# Ranking minibinder variants against a winged helix protein

The target is a winged helix DNA-binding protein from Alphaproteobacteria.

Target sequence: MAAKPIPENPKPEAPGEDSKVENRLLKSHFVRALGQLERLHRCLLELIKLELERQIEDSEVTSAQAVFLYNIGDGKLSATELRVRGYYTGSNLSYTIARLVEGGYLNYERAPQDKRVVRLSLTDKGQQIRAMVAAIYEGHVPVLEEKGVTAEDLERLVSALKRLEHYWAEHIRYGF

Starting binder: LKLTFKNSEEAIELLQGLLDAQEEIKNNPDATDEEKEELWDLMDAYQEANKEYHKRKAAEKDAQ

In silico complex, binder last:
Amino acid sequence: MAAKPIPENPKPEAPGEDSKVENRLLKSHFVRALGQLERLHRCLLELIKLELERQIEDSEVTSAQAVFLYNIGDGKLSATELRVRGYYTGSNLSYTIARLVEGGYLNYERAPQDKRVVRLSLTDKGQQIRAMVAAIYEGHVPVLEEKGVTAEDLERLVSALKRLEHYWAEHIRYGF
Amino acid sequence: LKLTFKNSEEAIELLQGLLDAQEEIKNNPDATDEEKEELWDLMDAYQEANKEYHKRKAAEKDAQ
Repeated sequence: MAAKPIPENPKPEAPGEDSKVENRLLKSHFVRALGQLERLHRCLLELIKLELERQIEDSEVTSAQAVFLYNIGDGKLSATELRVRGYYTGSNLSYTIARLVEGGYLNYERAPQDKRVVRLSLTDKGQQIRAMVAAIYEGHVPVLEEKGVTAEDLERLVSALKRLEHYWAEHIRYGF
Repeated sequence: LKLTFKNSEEAIELLQGLLDAQEEIKNNPDATDEEKEELWDLMDAYQEANKEYHKRKAAEKDAQ
């Protein structure tokens, strides 16, 4: 398997000693951040799984599906909008939608202006799952201040994550 | 035409297929208005069939 050459960012001037130290620090933080994101994601899904098991006898939804319902929210959202937001692709999205519609958590309908577009919304049953996920998130907010996690920290984190997501989405889409 | 389901797996597989077909038609410039409407008729029939299936399942559970 041969990888395509990846276009490089514009080449900077030859790095000085300070630039070399900064690049090593950047690499270190980048690699650690990637590992931490992986572990945090697994923790979140486990927290949601435990709450599903506690609140719902014989829950039919996985923690990933519960997050899916949360991301749809209160509005009517097209499948195209879900794909554009980057959470879901292809037949995995169709399976997830079909599973949740069959279980009574989602509804679908024609978009008013384009019959090719499927619009999704939560049922009352879906709203219950969404509320449970929202309560998990909201319940942890007061603890963040105790642990030294500030709004500024999170804003900077989200900004950095959005830049990485955009960069990697371009790599995946165009193969560079 | 009316649809019925034996079990949840059958219902999920059918809707998955309908959603995939809907996406395929969305990306097909040659799809006719008749093909688009036929697909939506099936998707509407699915909603009614799924409602009836779950009514039947609830009635069976209450009888046990």

All structures and effects on binding are computed, not measured, and reflect how a structure prediction model judges the interface.

## 1. M43F

The starting binder is the first template, the design against which a mutation is judged. Its M43, in helix 2, lies against target Y108 and hydrogen-bonds to it through the binder backbone. What does M43F do?

It ranks far worse, and the template stays. The variant cannot be placed reliably on the target, so its contacts are unknown. A rigid ring may not fit where flexible methionine does.

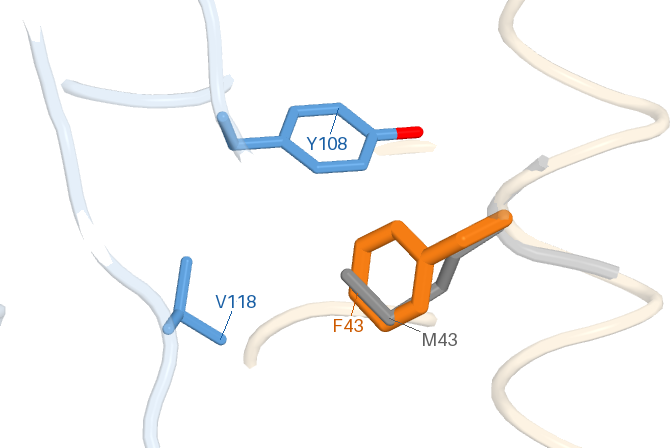
M43F overlaid on the template's pose, with the old side chain gray, the new one orange, and target Y108 and V118 blue. Dashes in these pictures mark polar contacts in a single prediction; the description keeps to bonds found in a majority of the models.

## 2. M43Y

How does M43Y, a ring bearing a hydroxyl, fare in the same spot beside target Y108?

It is predicted to destabilize the complex greatly and is dropped. Again no dependable binding arrangement emerges, suggesting that the shared aromatic bulk is the trouble.

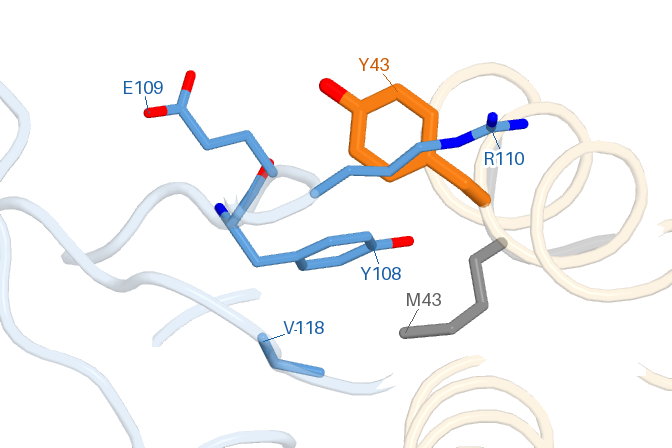
M43Y overlaid on the template's pose, with target Y108, E109, R110 and V118.

## 3. Q22A

Binder Q22, in helix 1, hydrogen-bonds to the backbone of target R116 and rests against V118. What follows from shortening it with Q22A?

The variant ranks better and becomes the template. A22 only grazes target V118. Elsewhere, target E102 gains contact with binder N50 and loses a hydrogen bond from binder H54. Perhaps glutamine's hydrogen bond does not repay the cost of taking its amide out of water.

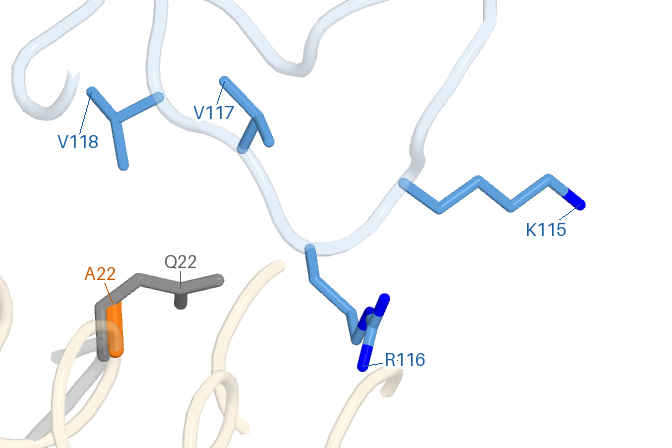
Q22A with target K115, R116, V117 and V118.

## 4. K36V

Binder K36, in helix 2, touches target R116. How does K36V compare?

This mutation is predicted to stabilize the complex and joins Q22A in the template. Valine nestles against target K115 and R116, and the binder backbone at I25 and A31 gains hydrogen bonds to R116. Removing a positive charge probably lets this basic target loop settle against the binder.

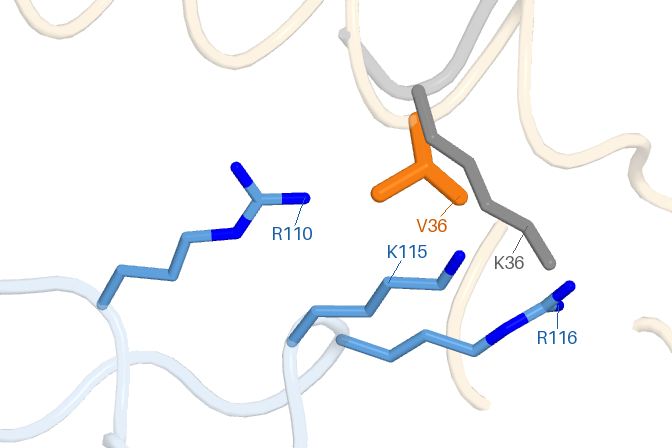
K36V with target R110, K115 and R116.

## 5. N7T

Binder N7 sits in a loop and has no lasting contact with the target. Does N7T matter?

The ranking hardly moves, so the template keeps N7. Threonine finds no partner on the target either, which likely explains the indifference.

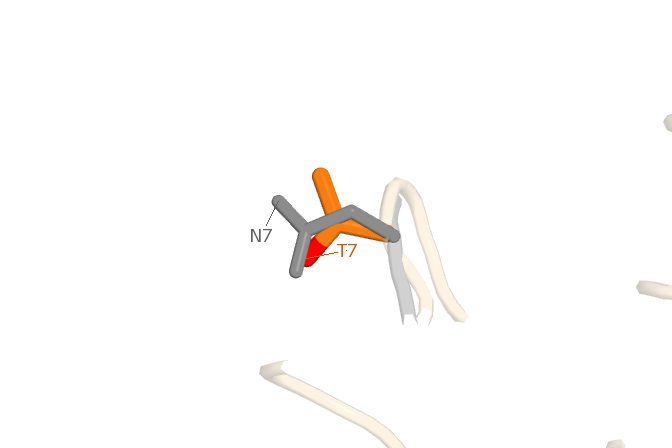
N7T, with no target residue near enough to draw.

## 6. A49G

Binder A49, in helix 2, makes no consistent target contact. What is the effect of A49G?

It ranks better and is carried forward. G49 also stays clear of the target, while neighboring binder N50 loses a hydrogen bond to the backbone of target V101 and engages E102 more closely. Glycine usually makes a helix less stable, and these small shifts do not clearly explain the gain.

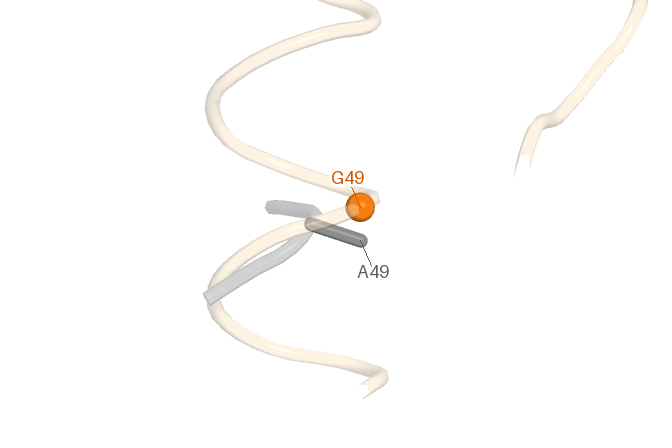
A49G, with no target residue near enough to draw.

## 7. I12N

Binder I12, in helix 1, lies against Y95, A98, R99 and E102 on a target helix. What happens when I12N makes it polar?

The variant ranks about level with the template, which is retained. N12 touches only target R99 and E102, so the contacts with Y95 and A98 appear dispensable at this position.

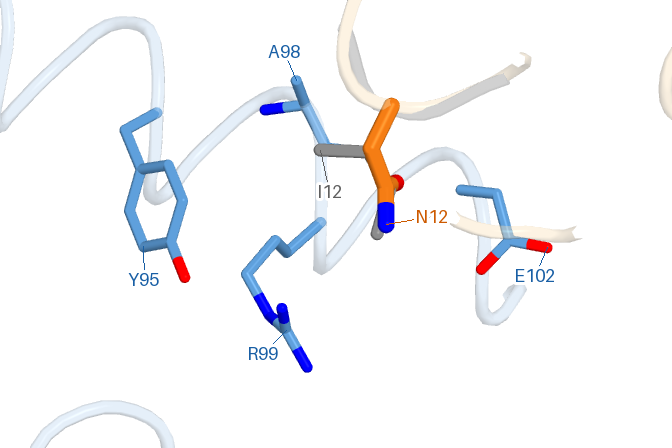
I12N with target Y95, A98, R99 and E102.

## 8. Q16A

Binder Q16, in helix 1, leans on target S94 and Y95. Where does Q16A rank?

It comes out about the same and is not adopted. Alanine still reaches target Y95, which gains a hydrogen bond from binder E9. That bond may offset the lost contact with target S94.

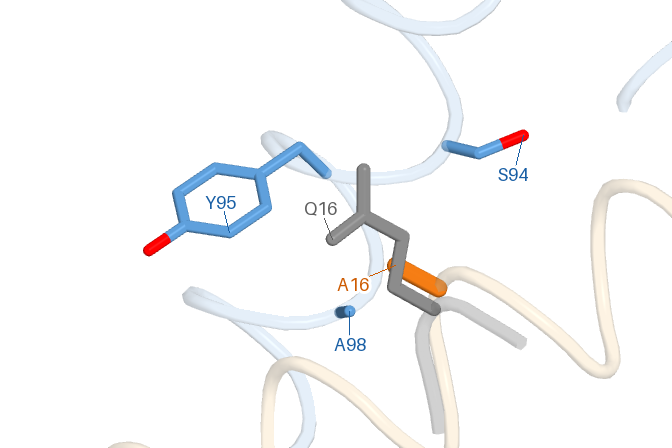
Q16A with target S94, Y95 and A98.

## 9. K57R

Binder K57, late in helix 2, has no regular partner on the target. What does K57R change?

Predicted stability is essentially unaltered, and the template stands. Arginine keeps the charge and likewise forms no lasting contact, so the interface probably feels little difference.

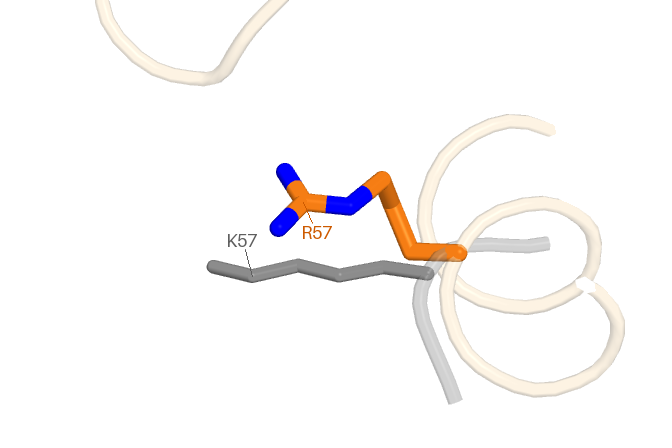
K57R, with no target residue near enough to draw.

## 10. E37A

Binder E37, in helix 2, forms a salt bridge with target R110. How does the design respond to E37A?

It ranks much as before, and E37 stays. Alanine loses the bridge and makes no replacement contact. The pair may contribute little because water competes well for both charges.

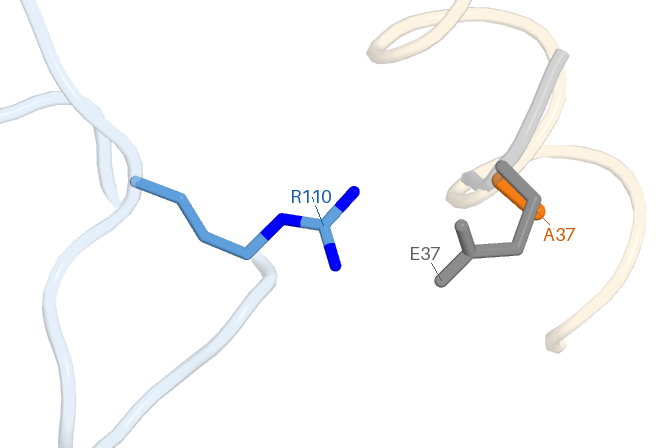
E37A with target R110.

## 11. A22M

In the template, binder A22 just brushes target R116 and V118. What comes of lengthening it with A22M?

The result is a near tie, so alanine remains. M22 makes fuller contact with both residues, and binder L19 gains contact with target V118. Since a long side chain is tolerated, glutamine's drawback here seems more likely to be polarity than size.

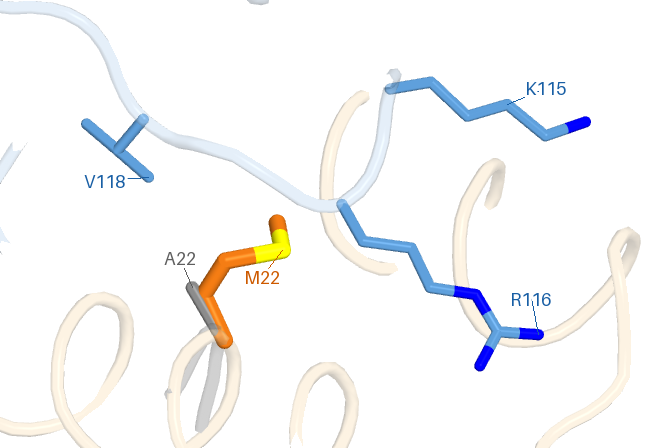
A22M with target K115, R116 and V118.

## 12. M43R

Binder M43 still sits against target Y108, with its backbone hydrogen bond in place. How does the flexible, charged side chain of M43R fare?

A large destabilization is predicted, and the mutation is discarded. R43 touches target Y108 and hydrogen-bonds to its backbone, and binder L19 also reaches Y108. However, binder Y46 and Q47 lose their contacts with it, including Q47's hydrogen bond. The long, charged arginine appears to displace its neighbors.

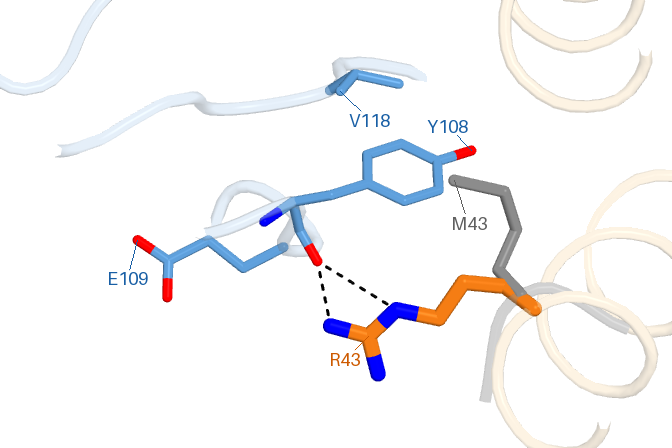
M43R with target Y108, E109 and V118.

## 13. M43L

What if M43L replaces the methionine beside target Y108 with a branched hydrocarbon?

Leucine ranks on a par with methionine, which the template keeps. L43 preserves both the packing and the backbone hydrogen bond. Together, the substitutions here suggest a space suited to a medium-sized, nonpolar side chain without a ring.

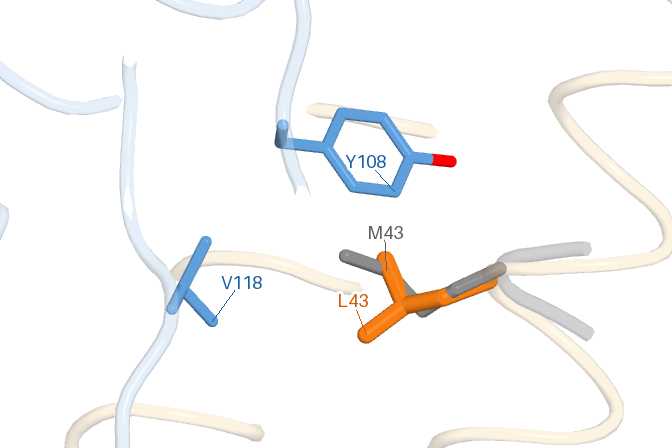
M43L with target Y108 and V118.

## 14. D20L

Binder D20, in helix 1, hydrogen-bonds to target S94. What does D20L do to the ranking?

It makes little difference, and the template is unchanged. Leucine rests against S94 without the hydrogen bond, while binder E23 loses its packing against target R83. Apparently either polar or nonpolar contact serves here.

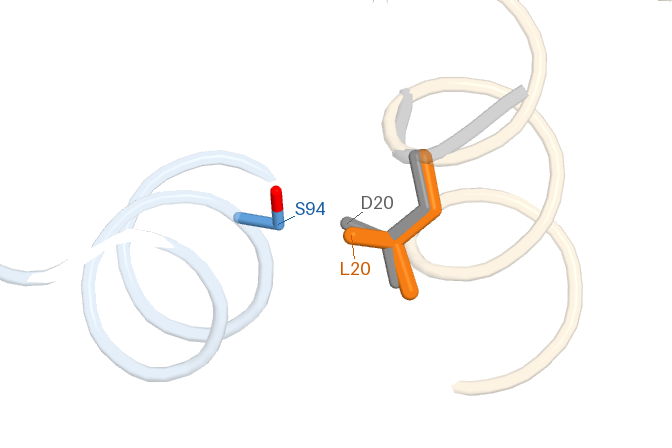
D20L with target S94.

## 15. I12E

Binder I12 contacts target Y95, A98, R99 and E102. How does adding a negative charge with I12E turn out?

The variant ranks far worse and is set aside. E12 touches target R99 and E102, forming a salt bridge with the first but approaching the negative charge of the second. Asparagine loses the same Y95 and A98 contacts harmlessly, so charge repulsion is the likelier cause.

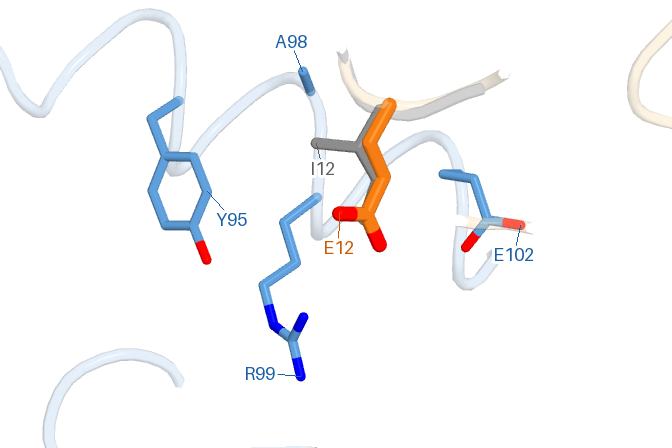
I12E with target Y95, A98, R99 and E102.

## 16. N50L

Binder N50, in helix 2, touches target E102 and hydrogen-bonds to its backbone. What is the effect of N50L?

The prediction is neutral, so N50 is kept. Leucine lies against target V101 and E102 without that bond. A hydrogen bond from binder H54 to E102, present again in this template, also disappears. Nonpolar contact may make up for these losses.

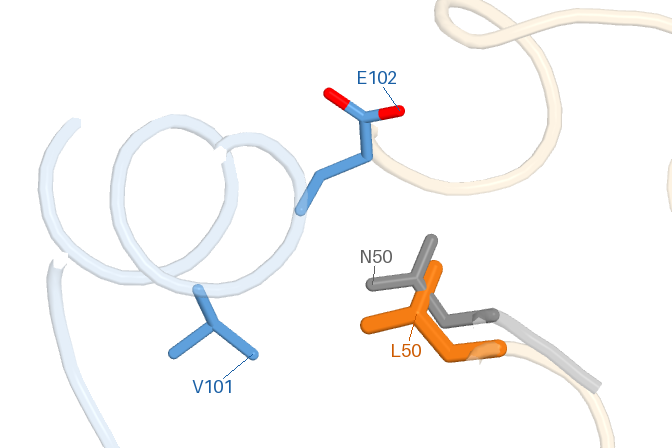
N50L with target V101 and E102.

## 17. N50R

How does N50R compare with the asparagine bonded to the backbone of target E102?

The two rank about equally, and the template holds. Arginine touches E102 and hydrogen-bonds to the target backbone at V101 and E102, plausibly filling asparagine's role as a donor.

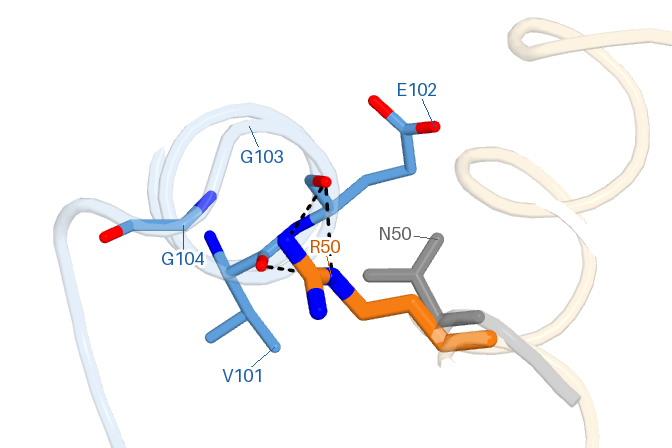
N50R with target V101, E102, G103 and G104.

## What this target wants from a binder

The best design carries Q22A, K36V and A49G. It ranks far better than the start, and its interface is predicted with confidence.

Final binder: LKLTFKNSEEAIELLQGLLDAAEEIKNNPDATDEEVEELWDLMDAYQEGNKEYHKRKAAEKDAQ

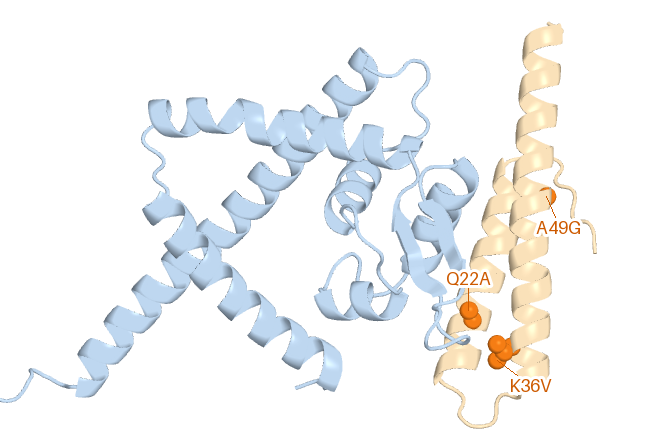
The final complex, with the target pale blue, the binder pale orange, and side chains that differ from the start as orange spheres.

In the modelled complex, binder I12, L15 and L19 lay nonpolar side chains along the target helix spanning S94 to E102. Binder W40, M43, Y46 and Q47 gather around target Y108, combining packing with hydrogen bonds. Of these binder positions, only 12 and 43 are tested, so the importance of the others is inferred from contacts.

The predictions favor methionine or leucine at binder position 43 and an uncharged residue, isoleucine or asparagine, at 12. Facing the target's basic loop, they favor alanine or methionine at 22 and valine over lysine at 36. Glycine is preferred at 49 for unclear reasons. The polar contacts of binder D20, E37 and N50 can each be given up with little predicted effect.

The changes to avoid, by these predictions, are phenylalanine, tyrosine or arginine at 43, and glutamate at 12, even though it offers a salt bridge.